# Fitting a nanobody to an HPF/RaiA family protein

A proline, its ring locked to its own backbone, begins the helix at this binding site. A loop links it to a strand at the start of the chain. The target is an HPF/RaiA family ribosome-associated protein from Planctomycetota, possibly one domain of it, and the binder is a nanobody. Every structure and outcome here is a computer prediction, untested by experiment.

Target: MRIQVFARNVTLAPSLAEFIERRLQFALGRFSSRVNEVMVRLDDLNGPRGGVDQQCRIDASVLPSAHKTAAGKGASIHAAVCQAADRIARAVRKDLTRRRTCRVRAGRRAGM

Starting nanobody: EVQLVESGGGLVQAGGSLRLSCVASGITIEDNGLAWYRQPPGNERDWVATIFSRLKAYADSVKGRFTVSRDNAKNTLYLQMNSLEPEDTATYYCWDYSHDIWGQGTLVTVSS

This is the structural model for those sequences.
């Protein structure tokens, strides 16, 4: 799984790079046969307003042709990354589950 | 002892390209976090790019123009710089996260 990060107003020190890589491996690693490329956009949207201004957007390429996107926000870049990672994992899992759904399993039988 | 030695800087006209090298000794760069920083004249060091495992990260100001890479056989980090602009003029440093070690720097001058 290849990860590209683009950062605006955020310094991506190697410690933050390690955090992002480990967090995305945790979130998406089980889908690695179908998710081979991930793009992360980091923004500090904080101006004079303050507050929850750190943003993370994640785009995952899901083979053969799907693209999933999710976003996260937080008071820290780590929090924004965690939120976005949870959301992209859910979106990818939902997409892959829909593709594999077998109608036979959907019908649980009463009194079985 | 960890040492980092940058090379490949020089004078180039706007729109030109350069490839910087950072040769590491005393560490194996394959799984270590390594980064490129630059210091414009009279300014602070700014983050440019980071490589960690399969993650590559870039400051938004260099997106699409700069590419970080490594050659594990040569224990060397590279920065390919294309479409250079006068604002890219700086001394470029490589940095090892684990040991907090900087190279001596290589000067890049971009003329208009």
């Amino acid at each position: 799984m290849r990860i590209q990060v683009f950062a605006r107003n955020v310094t991506l020190a190697p410690s933050l790079a390690e955090f992002i890589e480990r967090r995305l491996q945790f979130a998406l690693g089980r889908f690695s046969s179908r998710v081979n490329e991930v793009m992360v956009r980091l923004d500090d949207l904080n101006g004079p307003r303050g507050g929850v201004d750190q943003q993370c957007r994640i785009d995952a390429s899901v083979l053969p042709s799907a693209h999933k996107t999710a976003a996260g926000k937080g008071a820290s870049i780590h929090a924004a990354v965690c939120q976005a990672a949870d959301r992209i994992a859910r979106a990818v899992r939902k997409d892959l589950t829909r593709r594999r759904t077998c109608r036979v399993r959907a019908g649980r039988r009463a009194g079985m | 002892e960890v040492q980092l030695v940058e090379s490949g800087g020089g004078l180039v006209q706007a729109g030109g390209s350069l490839r910087l090298s950072c040769v590491a000794s005393g560490i194996t760069i394959e799984d270590n976090g390594l980064a490129w920083y630059r210091q414009p004249p009279g300014n602070e060091r700014d983050w440019v790019a980071t490589i960690f495992s399969r993650l590559k990260a870039y400051a938004d100001s260099v997106k699409g123009r700069f590419t970080v890479s490594r050659d594990n056989a040569k224990n060397t980090l590279y920065l390919q710089m294309n479409s250079l602009e006068p604002e890219d003029t700086a001394t470029y440093y490589c940095w090892d996260y684990s040991h907090d070690i900087w190279g001596q720097g290589t000067l890049v001058t971009v003329s208009s």

Numbering is sequential along each chain, without an antibody scheme. Initially, the binder's CDR2 pairs backbone to backbone with target Ile3, Val5 and Ala7, while CDR3 rests on the proline, Pro14. Each candidate is built from and compared with the best design so far, the working design.

## Candidate 1: leucine 55 to valine

In silico, leucine 55 to valine should raise affinity for the target. In CDR2, Leu55 lies against target Ile3, Val5, Ala17, Ile20 and Glu21, between strand and helix. Valine keeps only Ile3, Ala17 and Glu21, so added contact cannot explain the gain. Its branched shape favors strands and may suit this extended segment. Val55 enters the working design.

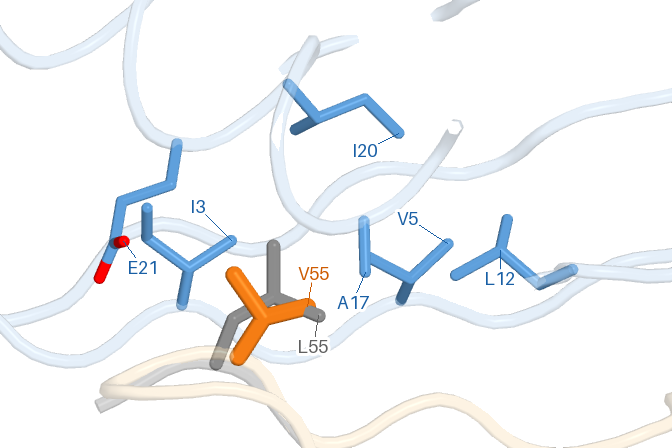
Leucine 55 to valine near target Ile3, Val5, Ala17 and Glu21, with the old side chain gray, the new orange and the target blue. Each close-up shows one of several predicted models, with close polar atoms joined by dashes; the text goes by what most predictions agree on, which may be fewer bonds.

## Candidate 2: threonine 50 to isoleucine

The binder bearing threonine 50 to isoleucine is predicted to fall far short of the working design. Thr50, in CDR2, hydrogen-bonds to the backbone of target Leu12 and touches Pro14. With isoleucine, no reliable binding arrangement emerges, plausibly because the bulkier side chain has no hydroxyl for that backbone. Thr50 stays.

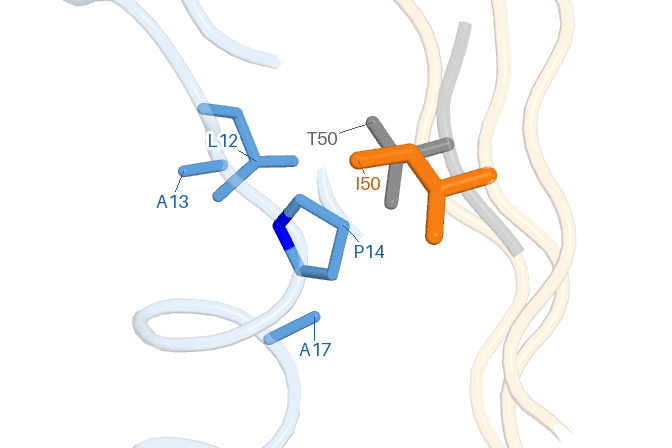
Threonine 50 to isoleucine beside target Leu12 and Pro14.

## Candidate 3: serine 53 to arginine, arginine 54 to glycine

With serine 53 changed to arginine and arginine 54 to glycine, the binder is expected to bind less strongly. Both lie in CDR2. Ser53's hydrogen bond to target Glu21 becomes packing and a salt bridge, while Gly54 retains the backbone bonds to Ile3 and Glu21. These contacts leave the decline unexplained, and the pair is dropped.

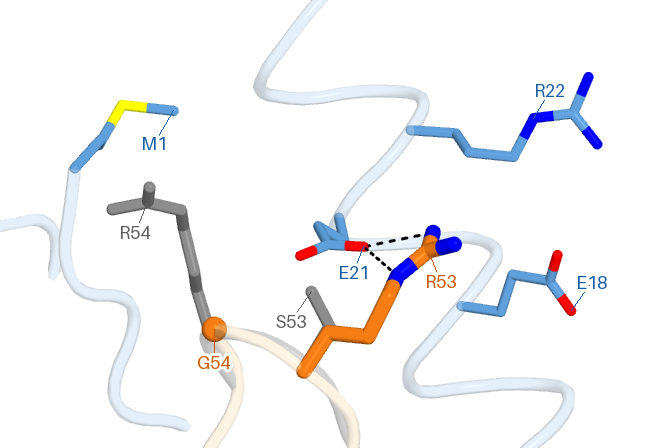
Serine 53 to arginine and arginine 54 to glycine near target Met1, Glu18 and Glu21.

## Candidate 4: serine 53 to arginine, lysine 56 to threonine

When serine 53 becomes arginine and lysine 56 becomes threonine, the modelled grip tightens. Arg53 again pairs its positive charge with target Glu21. Thr56, in CDR2, preserves lysine's backbone bonds to Ile3 and Val5. Both the salt bridge and threonine's preference for strands may help, but neither is tested alone. Both mutations are carried forward.

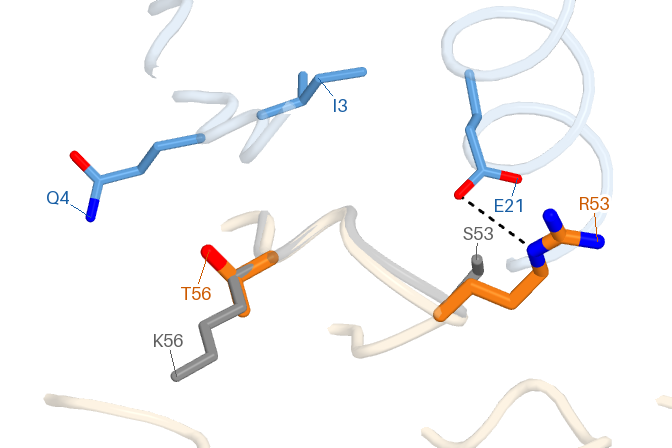
Serine 53 to arginine and lysine 56 to threonine with target Ile3, Gln4 and Glu21.

## Candidate 5: threonine 28 to isoleucine, valine 55 to alanine

Predicted affinity after threonine 28 to isoleucine and valine 55 to alanine stands far below that of the working design. Thr28, in CDR1, has no lasting target contact, whereas Val55 meets Ile3, Ala17 and Glu21. The variant cannot be placed with confidence. Alanine may underfill that space, though an effect from position 28 remains possible. Neither is kept.

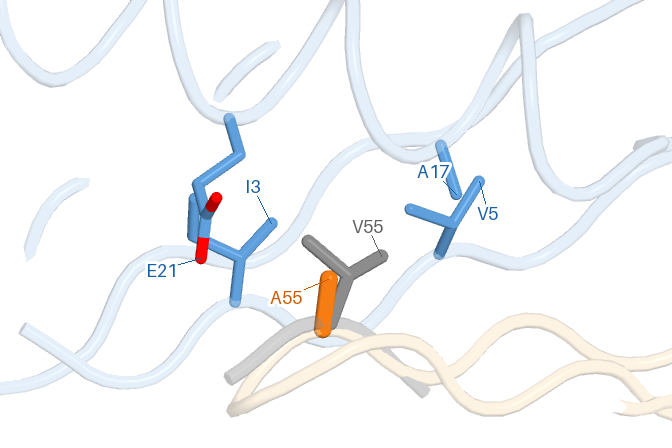
Valine 55 to alanine, overlaid on the earlier design's pose, near target Ile3, Ala17 and Glu21.

## Candidate 6: threonine 56 to isoleucine, tyrosine 97 to tryptophan

In silico, threonine 56 to isoleucine with tyrosine 97 to tryptophan should leave affinity about the same. Ile56 retains the backbone bonds to target Ile3 and Val5, which need no particular side-chain group. In CDR3, Trp97 covers Pro14 and Ser15 as tyrosine does, so the larger ring finds no new partner. The working design stands.

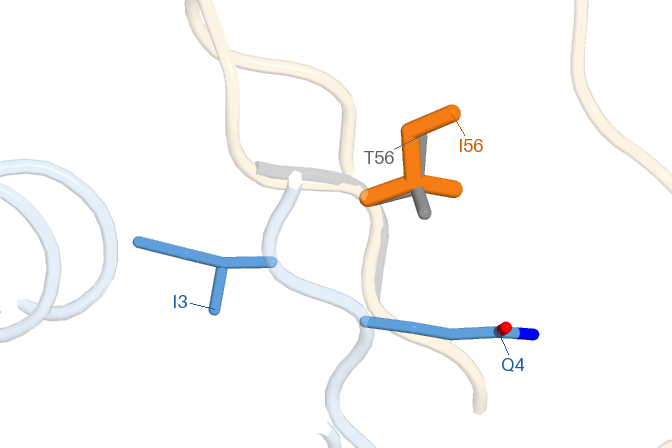
Threonine 56 to isoleucine beside target Ile3 and Gln4.

## Candidate 7: glycine 33 to asparagine, threonine 56 to isoleucine

The binder bearing glycine 33 to asparagine and threonine 56 to isoleucine is predicted to underperform the working design. Gly33, in CDR1, only grazes target Pro14. Asparagine hydrogen-bonds to Pro14's backbone and to Glu18, Ile56 keeps the strand pairing, and binder Phe52 and Arg54 gain packing. However, binder Thr50 loses Leu12 and Pro14, and framework Trp47 loses Thr11. The new bonds may come at the cost of displacing the target's loop. Both mutations are discarded.

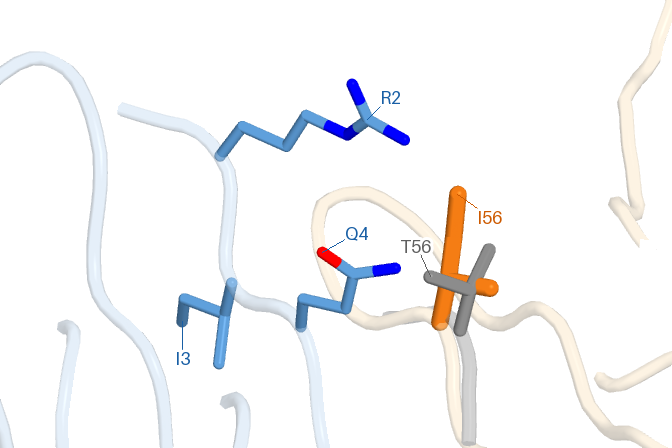
Threonine 56 to isoleucine alongside target Arg2, Ile3 and Gln4.

## Candidate 8: tyrosine 97 to glutamine

With tyrosine 97 changed to glutamine, the binder is expected to bind more strongly. Tyrosine simply rests on target Pro14 and Ser15. Glutamine keeps the Pro14 contact and hydrogen-bonds to Ser15's backbone and side chain. The first turn of a helix has unpaired backbone groups, which probably makes an amide a good partner. Elsewhere, binder Phe52 gains packing on Glu21, while Arg54 loses its backbone bond to that residue. Gln97 joins the working design.

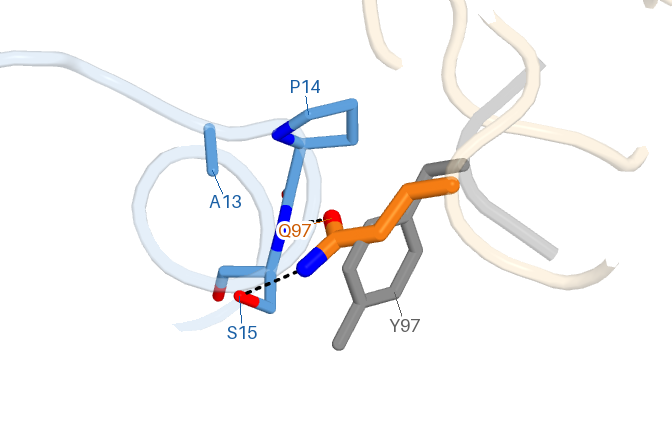
Tyrosine 97 to glutamine at target Ala13, Pro14 and Ser15.

## Candidate 9: threonine 50 to isoleucine, glutamine 97 to valine

With threonine 50 to isoleucine and glutamine 97 to valine, the computed grip loosens sharply. No dependable complex emerges, and neither new side chain can replace the hydrogen bonds to target Leu12 and Ser15. Ile50 alone has a similar effect in candidate 2, so valine's share is unknown. The pair is set aside.

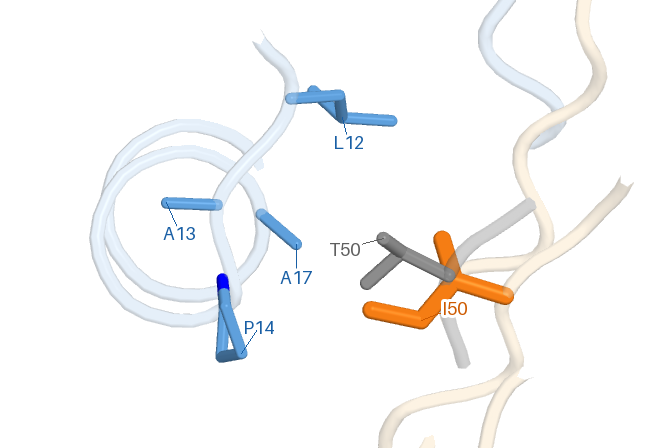
Threonine 50 to isoleucine near target Leu12, Ala13 and Pro14.

## Candidate 10: valine 55 to alanine, tyrosine 58 to aspartate

Modelled affinity after valine 55 to alanine and tyrosine 58 to aspartate lies far below that of the working design. Val55 bridges the target's strand and helix. Tyr58, in CDR2, lies on target Gln4 and Phe6 and makes backbone bonds to Val5 and Ala7. The variant has no trustworthy pose. Ala55 is suspect after candidate 5, but aspartate, a poor strand former, could also contribute. Neither is retained.

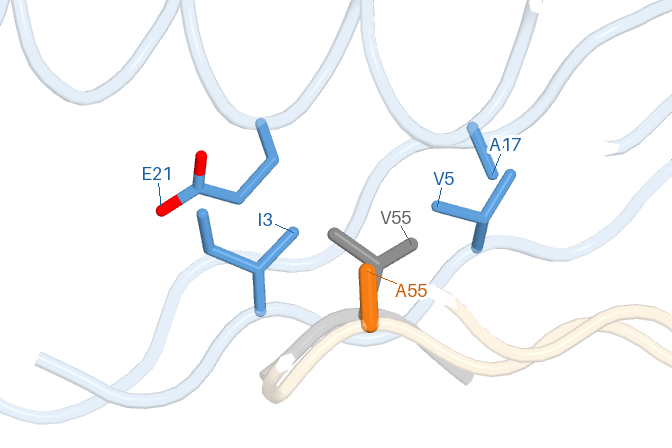
Valine 55 to alanine among target Ile3, Val5, Ala17 and Glu21.

## Candidate 11: glycine 33 to valine

In silico, glycine 33 to valine should greatly lower affinity. Valine merely brushes target Pro14 and Glu18, and binder Arg54 gains packing and a salt bridge with Glu21. Yet Thr50 and Trp47 lose the same contacts as in candidate 7. A side chain here seems to shift the binder away from the target's loop. Gly33 remains.

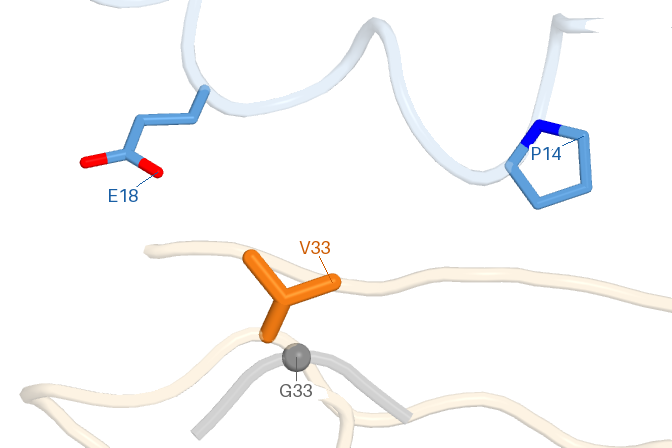
Glycine 33 to valine beside target Pro14 and Glu18.

## Candidate 12: tryptophan 95 to isoleucine

The binder bearing tryptophan 95 to isoleucine is predicted to trail the working design. Trp95, in CDR3, packs against target Pro14, and aromatic faces suit proline rings. Isoleucine makes no stable contact. Binder Thr50 also loses Pro14, Phe52 loses Glu21, and Gln97 loses its bond to Ser15's backbone, although Arg54 regains its backbone bond to Glu21. Tryptophan appears to steady its neighbors, and it stays.

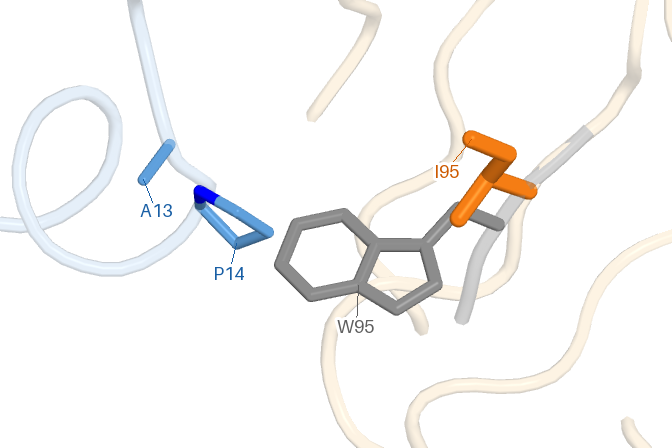
Tryptophan 95 to isoleucine near target Ala13 and Pro14.

## Candidate 13: tyrosine 58 to alanine

With tyrosine 58 changed to alanine, the binder is expected to bind about as strongly. Alanine gives up target Gln4 but still touches Phe6 and keeps the backbone bonds to Val5 and Ala7. This position apparently contributes mainly through its backbone. With nothing gained, Tyr58 is retained.

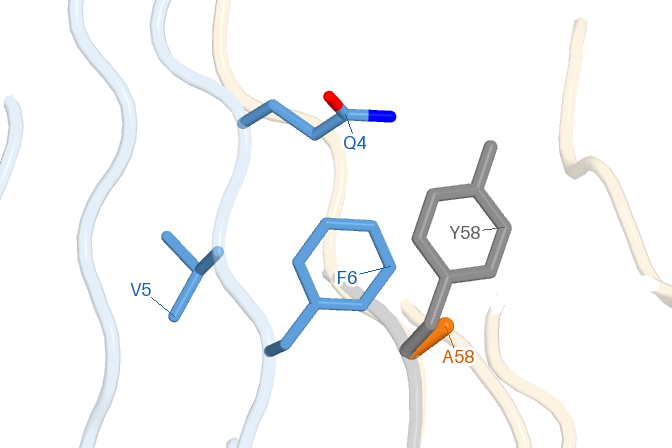
Tyrosine 58 to alanine along target Gln4, Val5 and Phe6.

## Candidate 14: leucine 34 to proline, alanine 57 to leucine

With leucine 34 to proline and alanine 57 to leucine, the predicted grip loosens greatly. Leu34, in CDR1, hardly reaches target Pro14, while Ala57, in CDR2, nestles against Val5 and Leu12. The variant finds no convincing placement. Proline could distort the binder's backbone, or leucine could overfill a small space. Both are dropped.

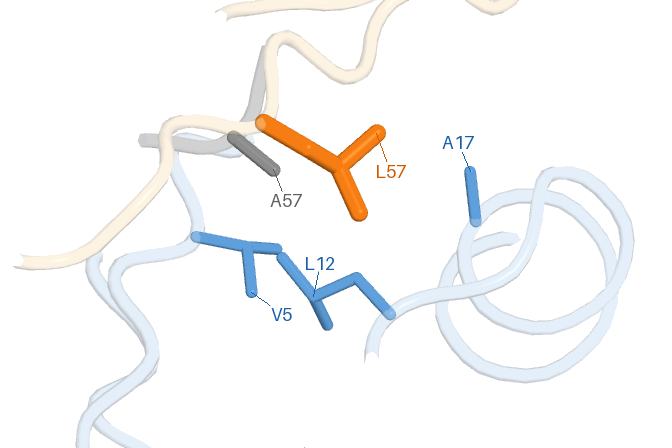
Alanine 57 to leucine near target Val5, Leu12 and Ala17.

## Candidate 15: arginine 54 to glycine

Computed affinity after arginine 54 to glycine stands roughly level with that of the working design. Packing on target Met1 and Arg2 disappears, but the backbone bond to Ile3 survives. The side chain seems dispensable in this design, so the decline in candidate 3 may depend on the surrounding sequence. Arg54 stays.

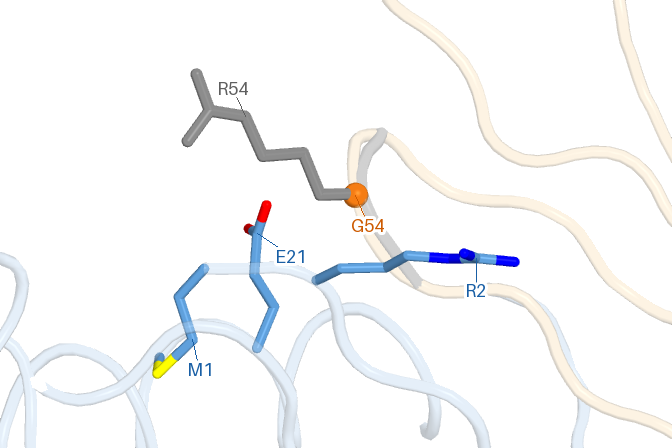
Arginine 54 to glycine with target Met1, Arg2 and Glu21.

## Candidate 16: threonine 50 to serine, glutamine 97 to methionine

In silico, threonine 50 to serine with glutamine 97 to methionine should sharply reduce affinity. Despite its hydroxyl, Ser50 holds neither target Leu12 nor Pro14, hinting that threonine's methyl helps position the bond. Met97 touches Pro14 but loses the bonds to Ser15. Binder Trp47, Phe52 and Arg54 also shed contacts. The mutations' effects cannot be separated, and neither is kept.

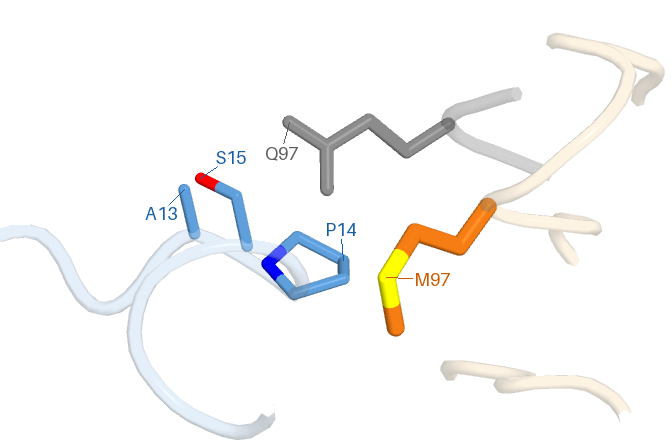
Glutamine 97 to methionine beside target Ala13, Pro14 and Ser15.

## Candidate 17: glycine 33 to phenylalanine

The binder bearing glycine 33 to phenylalanine is predicted to perform far worse than the working design. Where glycine scarcely meets the target, the ring packs against Ala13, Pro14 and Ala17. Once again, binder Thr50 loses Leu12 and Pro14, and Trp47 loses Thr11. Added bulk probably wedges this part of the interface apart. Glycine is kept.

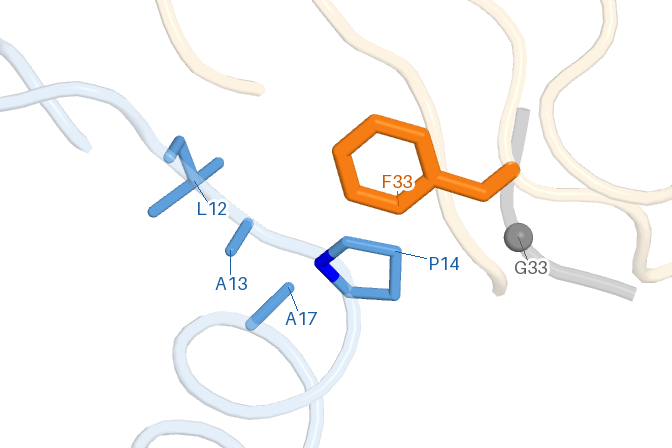
Glycine 33 to phenylalanine near target Ala13, Pro14 and Ala17.

## Candidate 18: valine 55 to aspartate

With valine 55 changed to aspartate, the binder is expected to bind much less strongly. No credible pose remains. In valine's place, aspartate would put a negative charge against nonpolar target Ile3 and Ala17 and beside acidic Glu21, likely combining poor burial with repulsion. Val55 stays.

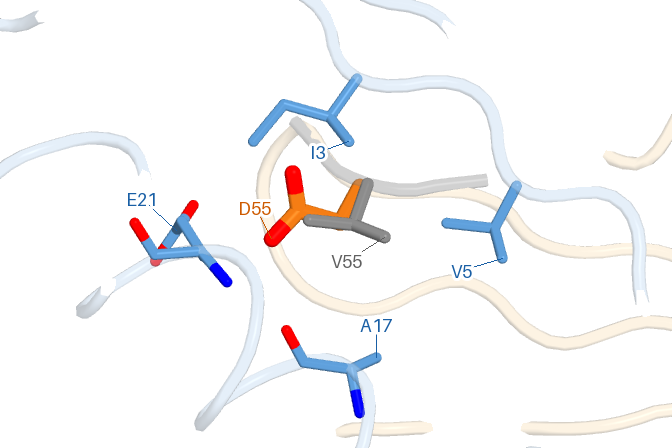
Valine 55 to aspartate, overlaid on the earlier design's pose, near target Ile3, Ala17 and Glu21.

## The final design

Candidate 8 is the best overall, carrying serine 53 to arginine, leucine 55 to valine, lysine 56 to threonine and tyrosine 97 to glutamine. Its interface is confidently modelled, and its predicted binding far exceeds that of the starting nanobody.

Final nanobody: EVQLVESGGGLVQAGGSLRLSCVASGITIEDNGLAWYRQPPGNERDWVATIFRRVTAYADSVKGRFTVSRDNAKNTLYLQMNSLEPEDTATYYCWDQSHDIWGQGTLVTVSS

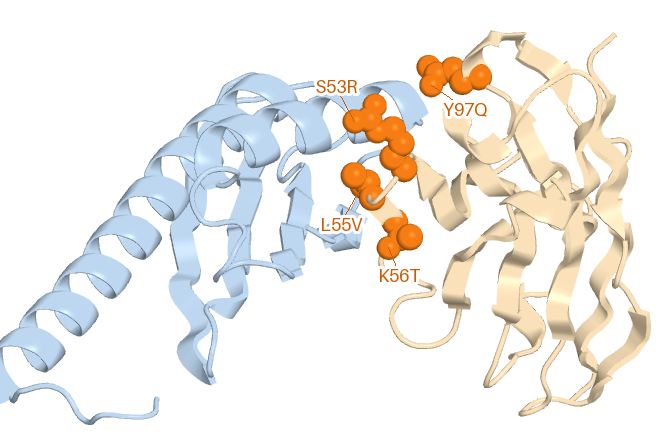
The final complex, with the target pale blue, the binder pale orange and side chains that differ from the start as orange spheres.

## What this target wants

Along the target's strand, the predictions favor backbone pairing from binder positions 54, 56, 58 and 60, with some side-chain freedom at the first three. Between strand and helix, they favor compact, nonpolar Val55. Arg53 supplies a charge partner for target Glu21, though its benefit appears only together with Thr56.

Around target Pro14, they favor threonine at binder position 50 to bond with Leu12's backbone, tryptophan at 95 to pack on the proline, glutamine at 97 to bond with Ser15, and glycine at 33 to leave room.

The predictions argue against added bulk at 33, isoleucine at 50 or 95, and negative charge at 55. Alanine at 55, serine at 50 and leucine at 57 are suspect, but appear only in pairs. Above all, they favor preserving binder Thr50's hold on the target's loop, since new contacts elsewhere never make up for its loss.